# Editing a minibinder against archaeal ribonuclease P protein component 4

The target was archaeal ribonuclease P protein component 4.

Target sequence: MSRRRVPQKVLNDIGRERMDRLLGLAAEAVREDRPERARRYVEIARRIGAKTQVPLPQDVPICDGCGIPLMPGRNCTVRLGNHMVCVTCGMCGEIRRRPYLKEQSHD

Starting binder: MSKEEIVEKIKEKLEPFDFNEYKKTVEKNKKILKENGVKIIDINYYTFYDDYVEFSVIFEEPEMIDFRLPIKQ

Modelled complex:
Amino acid sequence: MSRRRVPQKVLNDIGRERMDRLLGLAAEAVREDRPERARRYVEIARRIGAKTQVPLPQDVPICDGCGIPLMPGRNCTVRLGNHMVCVTCGMCGEIRRRPYLKEQSHD
Amino acid sequence: MSKEEIVEKIKEKLEPFDFNEYKKTVEKNKKILKENGVKIIDINYYTFYDDYVEFSVIFEEPEMIDFRLPIKQ
């Protein structure tokens, strides 16, 4: 009697669902002033992504230095100048610099 | 007793993985863990072998630990 394999799409969908839940919990933990808990949720989400070959969303702002979700006005500062967006993590001091997107003005 | 040791003691109460009803297996085993006092966020299944699957328990004290679950014939 042969065994069926679980389709990769199903595994990916399940993994993505868990990762989205965990990233939501991480953001909530930041709002509750629980930074270590937030980092732990992000770490678990990264492990699930590795196991299921599902990347974390690229536009989710996670600190490269300490792994906390970046929430402007709460745990990081954003500065504009010299055609750069500079985000400084208030938890570890890591600085991210990105150029302005082409055609950022307006509409 | 560690979270790993607790689940290992409960593991024989878990339903073997069933390819025909894998979503139901997930929900049943989450319920069994909760009824036995394990505080979890979720479980997830990963690597399938001939007679067992690797699965993870995601605990409310946030940690993820991997275990093995038999596959139903």

All structures and outcomes here were computed rather than measured, with each effect judged by comparing predicted interfaces.

## Trial 1: Tyr46Glu

Binder Tyr46 rested against target Lys51 and Thr52. What Tyr46Glu produced was tighter predicted binding, and it became the current lead. The glutamate kept both neighbours and added a salt bridge to Lys51, which probably explained the gain.

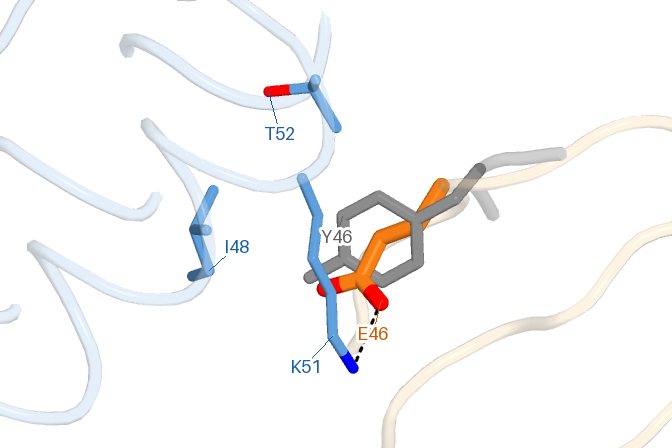
Tyr46Glu beside target Ile48, Lys51 and Thr52, with the old side chain gray, the new one orange and target residues blue. The close-ups each come from a single predicted structure, whose polar contacts are dashed; a bond that most other predictions lack is treated as absent in the text.

## Trial 2: Asn44Leu + Tyr45Arg + Phe48Leu + Asp50Arg

Binder Asn44 and Asp50 only grazed the target, while Tyr45 lay against target Ile14. Binder Phe48 contacted target Val6 and Leu11 and paired its backbone with that of Arg4. The model suggested that these edits greatly loosened binding, and they were dropped. No reliable placement emerged, so I could not blame any one edit.

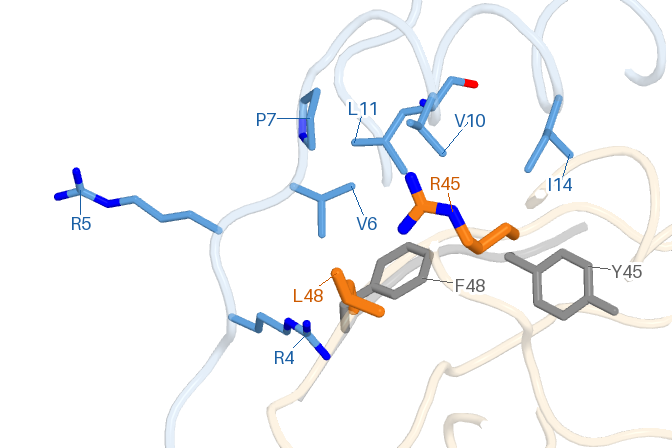
Phe48Leu and Tyr45Arg, laid onto the earlier pose, near target Arg4, Val6, Leu11 and Ile14.

## Trial 3: Asp42Ile

Binder Asp42, on the first strand, formed salt bridges with target Arg18 and Arg21. My reading of the prediction was that Asp42Ile weakened binding severely, so aspartate stayed. Isoleucine still touched target Arg18 and reached Leu22, but that packing apparently could not replace the charge pairing.

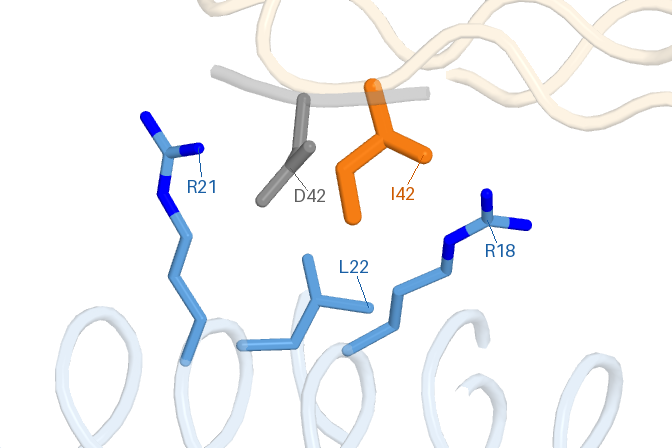
Asp42Ile with target Arg18, Arg21 and Leu22.

## Trial 4: Asn44Phe

On the same strand, binder Asn44 merely brushed target Ile14, Gly15, Arg18, Ile48 and Thr52. Asn44Phe seemed to help predicted binding and joined the current lead. The ring settled against target Ile14, Arg18, Ile48 and Lys51. It probably filled a space lined by isoleucines and the aliphatic stems of basic side chains.

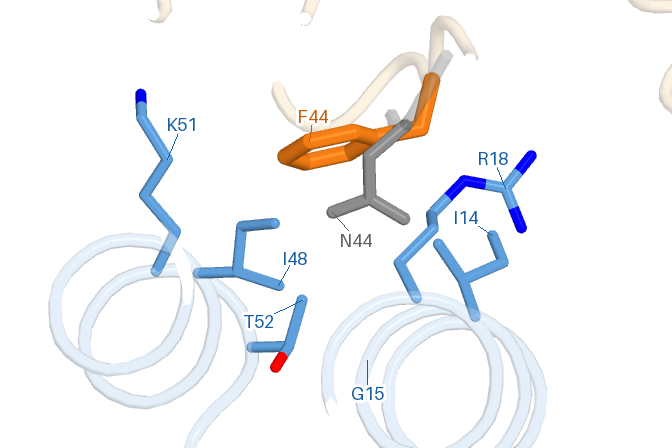
Asn44Phe among target Ile14, Arg18, Ile48, Lys51 and Thr52.

## Trial 5: Phe19Asp + Tyr22Val + Ile41Glu + Glu63Tyr

Binder Phe19 touched target Arg4, Tyr22 covered target Val6 and Ile14, Ile41 met target Arg21, Leu25 and Tyr41, and Glu63 skimmed target Ile44. The variant was expected to lose much affinity and was discarded. The new acids paired with target Arg5 and Arg37, but Val22 had no lasting contact, and the first strand's backbone hydrogen bonds to target Arg18 and Arg21 disappeared. Those losses plausibly outweighed the salt bridges.

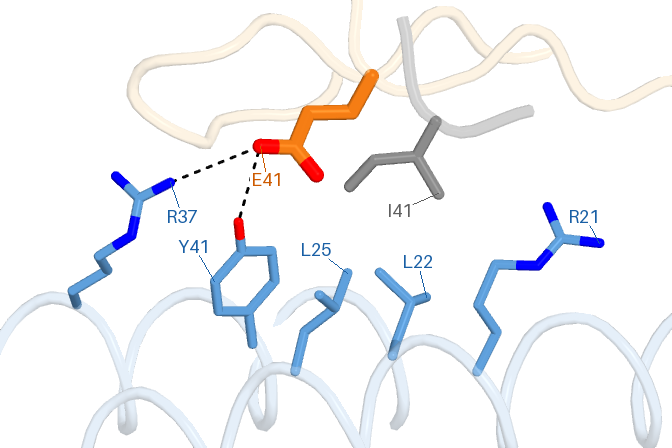
Ile41Glu with target Arg21, Leu25, Arg37 and Tyr41.

## Trial 6: Thr47Asp

Binder Thr47, on the second strand, leaned on target Arg3. Relative to the current lead, Thr47Asp weakened the modelled association and was set aside. In this background the aspartate found no stable partner despite the nearby arginines, so it seemingly gave up a contact for nothing.

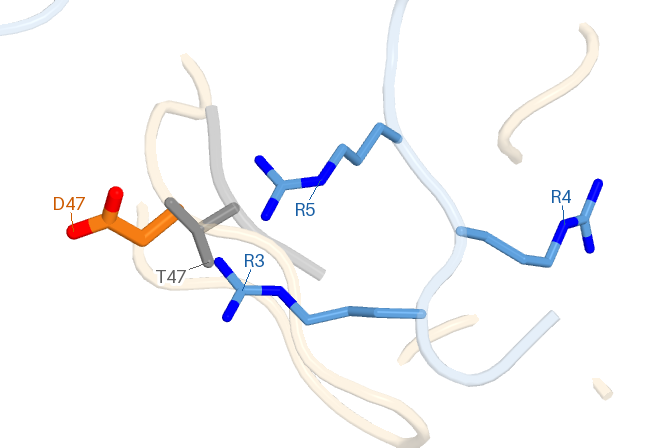
Thr47Asp near target Arg3, Arg4 and Arg5.

## Trial 7: Tyr45Phe

Binder Tyr45, in a loop, lightly touched target Val6 and Leu11. Tyr45Phe produced essentially unaltered predicted binding, and tyrosine was retained. Phenylalanine made similarly faint contact with target Val6 and Ile14, suggesting that the hydroxyl mattered little.

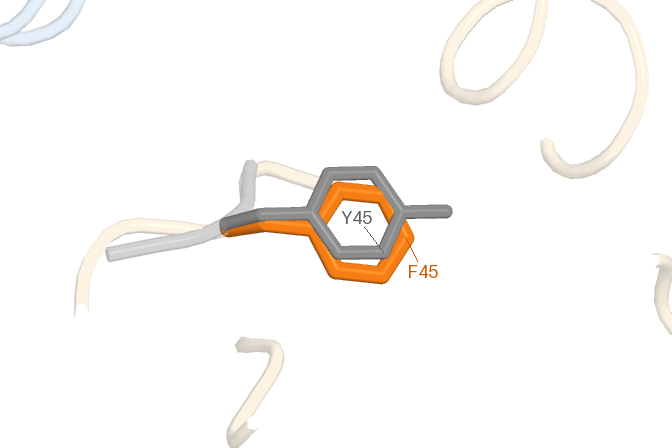
Tyr45Phe, with no target residue close enough to be drawn.

## Trial 8: Met64Glu

Binder Met64, on the fourth strand, lay across target Ile44, Arg47, Ile48 and Lys51, with a backbone hydrogen bond to Arg47. The modelled complex suggested that Met64Glu loosened binding sharply, and it was rejected. Glutamate formed salt bridges with target Arg47 and Lys51 but lost Ile48 and the hydrogen bond. This helical patch seemed to need a nonpolar side chain despite its basic rim.

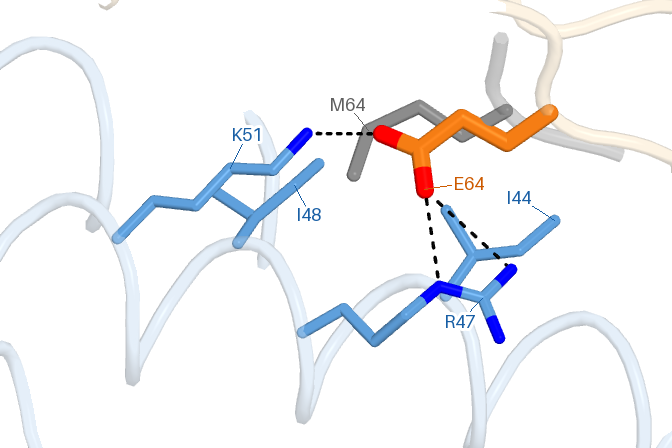
Met64Glu against target Ile44, Arg47, Ile48 and Lys51.

## Trial 9: Ile41Asp + Phe48Gln + Ser56Thr + Pro62Tyr

Binder Ile41 contacted target Arg21, Leu25 and Tyr41, and Phe48 ran along target Arg4 to Val6. Binder Ser56 grazed target Lys51, and Pro62 nestled against target Arg37, Arg40 and Tyr41. From the prediction, I judged binding to be far weaker, and the current lead stood. The variant could not be positioned with confidence. Disturbing several nonpolar contacts together was a plausible cause.

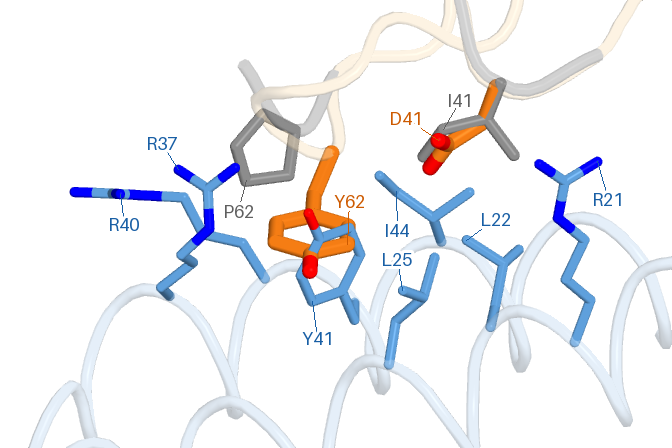
Pro62Tyr and Ile41Asp, laid onto the earlier pose, near target Arg21, Leu25, Arg37, Arg40 and Tyr41.

## Trial 10: Glu12Lys + Phe19Glu + Glu21Lys + Thr47Asp

Binder Glu12 and Glu21 had no persistent target contacts, while Phe19 and Thr47 touched target Arg4 and Arg3, respectively. The combination appeared to help computed binding, and all four edits entered the current lead. Glu19 formed a salt bridge with target Arg4, and Asp47 with target Arg3 and Arg5, while neither lysine engaged the target.

Charge matching along this basic strand was the likely benefit, though no single edit could claim it. Thr47Asp alone had been unfavourable, and its contacts evidently depended on the surrounding sequence.

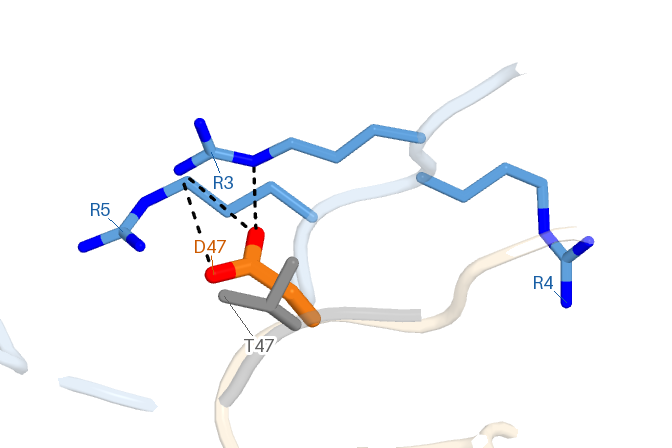
Thr47Asp in the combined variant, with target Arg3, Arg4 and Arg5.

## Trial 11: Glu19Ala

Binder Glu19 reached from its loop to pair with target Arg4. The Glu19Ala variant was predicted to lose affinity, so glutamate remained. Alanine held no contact with the target, supporting the idea that the salt bridge contributed.

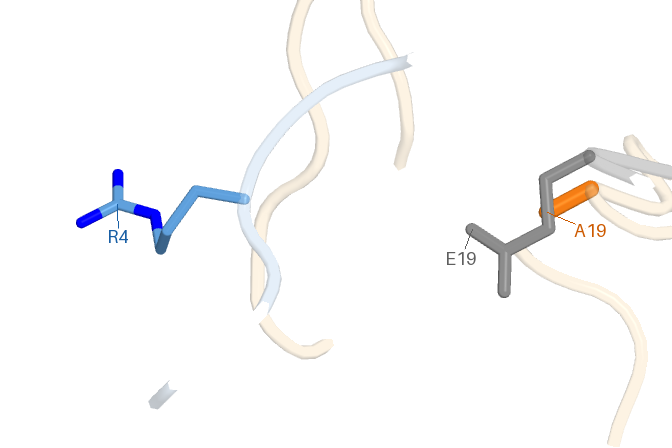
Glu19Ala beside target Arg4.

## Trial 12: Met64Asp

Binder Met64 still spanned target Ile44, Arg47, Ile48 and Lys51. Compared with the current lead, Met64Asp greatly weakened the predicted association and was dropped. The complex was too uncertain to show contacts, but the result echoed Met64Glu: a carboxylate probably suited those isoleucines poorly.

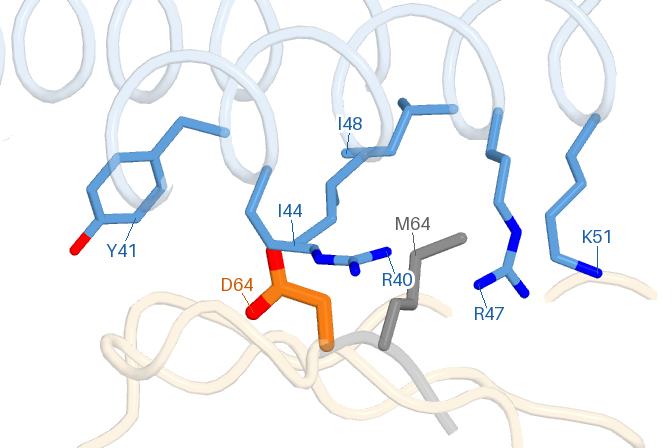
Met64Asp, laid onto the earlier pose, near target Ile44, Arg47, Ile48 and Lys51.

## Trial 13: Tyr22Asn + Tyr45Phe + Glu54Lys + Ser56Ala

Binder Tyr22 covered target Val6, Val10 and Ile14, Tyr45 touched target Val6, and Glu54 and Ser56 skirted target Lys51. These edits produced weaker predicted binding and were not kept. Asn22 and Ala56 were disengaged, Phe45 met target Ile14, and Lys54 brought positive charge close to target Lys51. Lost packing and repulsion could both have contributed, whereas Tyr45Phe alone had earlier been about neutral.

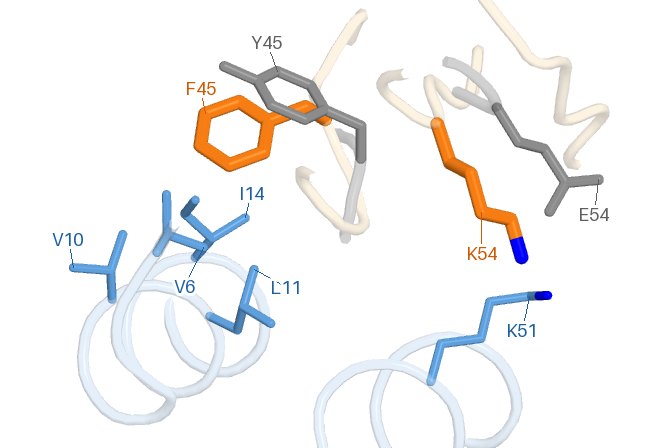
Tyr45Phe and Glu54Lys with target Val6, Ile14 and Lys51.

## Trial 14: Tyr49His

Binder Tyr49, on the second strand, lay against target Arg3. The model suggested that Tyr49His loosened binding, so tyrosine stayed. Histidine did not hold that contact. Binder Asp47 also lost its salt bridge to target Arg3, and Glu46 its backbone pairing with target Val6, so the larger ring may have steadied this whole segment.

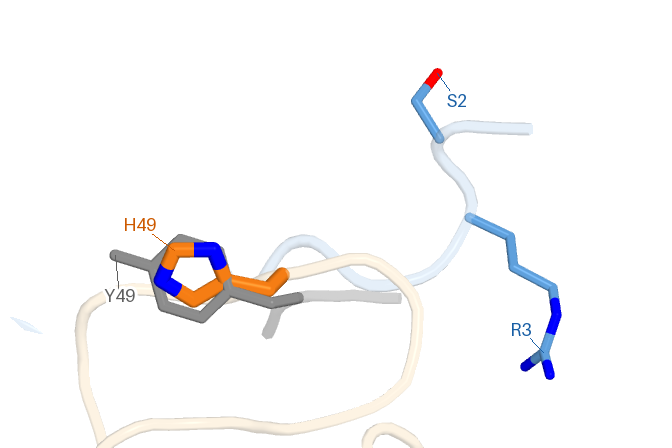
Tyr49His near target Ser2 and Arg3.

## Trial 15: Phe44Gln

Binder Phe44 sat among target Ile14, Arg18, Ile48, Lys51 and Thr52. I took the prediction to mean that Phe44Gln weakened binding, and the ring was retained. Glutamine hydrogen-bonded to target Arg18 and still touched Ile48, but lost the other neighbours. As with the original asparagine, an amide apparently filled this site less well.

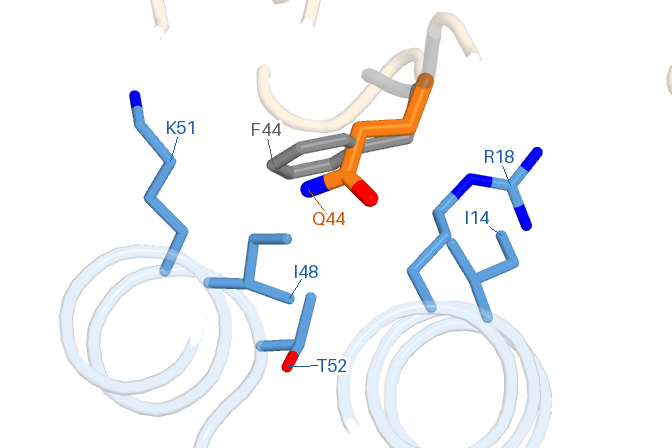
Phe44Gln among target Ile14, Arg18, Ile48, Lys51 and Thr52.

## Trial 16: Tyr22Ile + Phe44Glu + Phe48Glu + Glu61Asn

Between them, binder Tyr22, Phe44 and Phe48 covered a surface including target Val6, Val10, Ile14 and Ile48, while Glu61 hardly reached target Arg37. The set seemed to hurt computed binding badly and was discarded. No dependable arrangement was found, though I suspected the cost lay in placing acids against nonpolar surface.

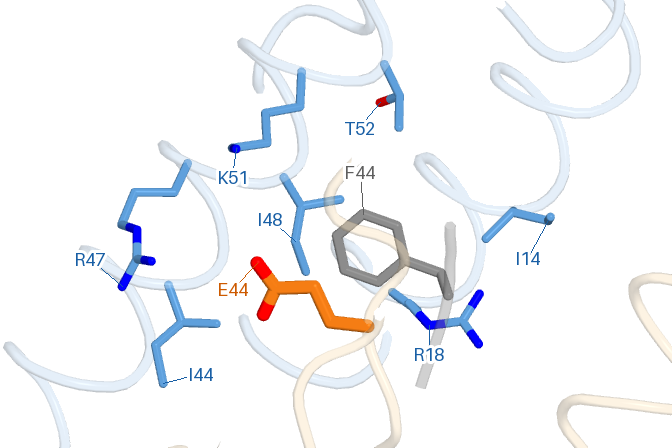
Phe44Glu near target Ile14, Arg18, Ile48 and Lys51.

## Trial 17: Tyr22Glu + Ile41Pro + Ile43Leu + Glu60Asp

Binder Tyr22 rested on target Val6, Val10 and Ile14. Backbone hydrogen bonds linked Ile41 to target Arg21, Ile43 to target Arg18, and Glu60 to target Arg37 and Tyr41. The variant was expected to lose a great deal of affinity and was rejected. Glu22 and Asp60 gained salt bridges to target Arg4 and Arg37, but Pro41 lost contact and Leu43 only brushed target Arg18. New charge pairs again seemed a poor exchange for packing and the first strand's hydrogen bonds.

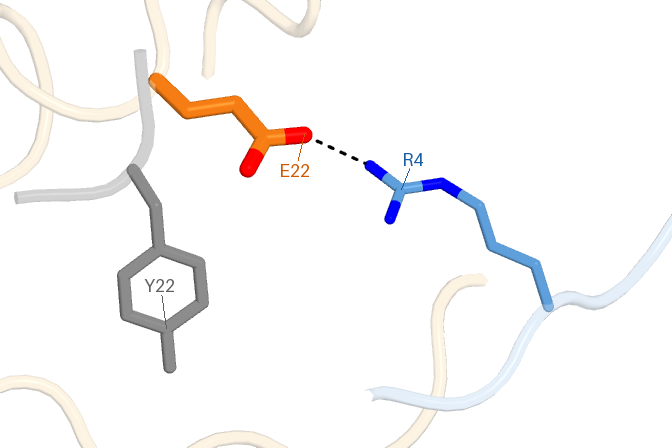
Tyr22Glu beside target Arg4, with the old binder laid onto the new pose.

## The best design

The best design came from trial 10 and carried Glu12Lys + Phe19Glu + Glu21Lys + Asn44Phe + Tyr46Glu + Thr47Asp. Its interface was confidently modelled, and its predicted binding was far better than that of the starting binder.

Final sequence: MSKEEIVEKIKKKLEPFDENKYKKTVEKNKKILKENGVKIIDIFYEDFYDDYVEFSVIFEEPEMIDFRLPIKQ

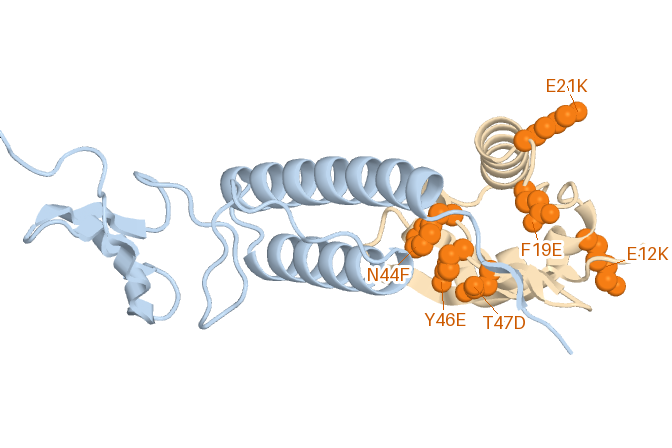
The whole final complex, with the target pale blue, the binder pale orange and side chains that differ from the start as orange spheres.

## What this target wanted from a binder

The predictions favoured nonpolar packing against the target's helices. The clearest cases were an aromatic ring at binder position 44, between target Ile14 and Ile48, and methionine at 64, over target Ile44 and Ile48. Binder Tyr22, Ile41, Phe48 and Pro62 also looked worth preserving, as did the backbone hydrogen bonds to target Arg18 and Arg21, though that evidence came from combined edits.

Around this core, the models favoured acids facing basic residues: binder Asp42 at target Arg18, Glu46 at target Lys51 and Glu19 at target Arg4. Target Arg3 was well served by binder Tyr49, and paired with Asp47 only when other edits accompanied it.

The main thing to avoid was trading core packing for charge. Although the target was rich in arginine, variants that gained salt bridges at the expense of its helical nonpolar patches were consistently predicted to bind worse.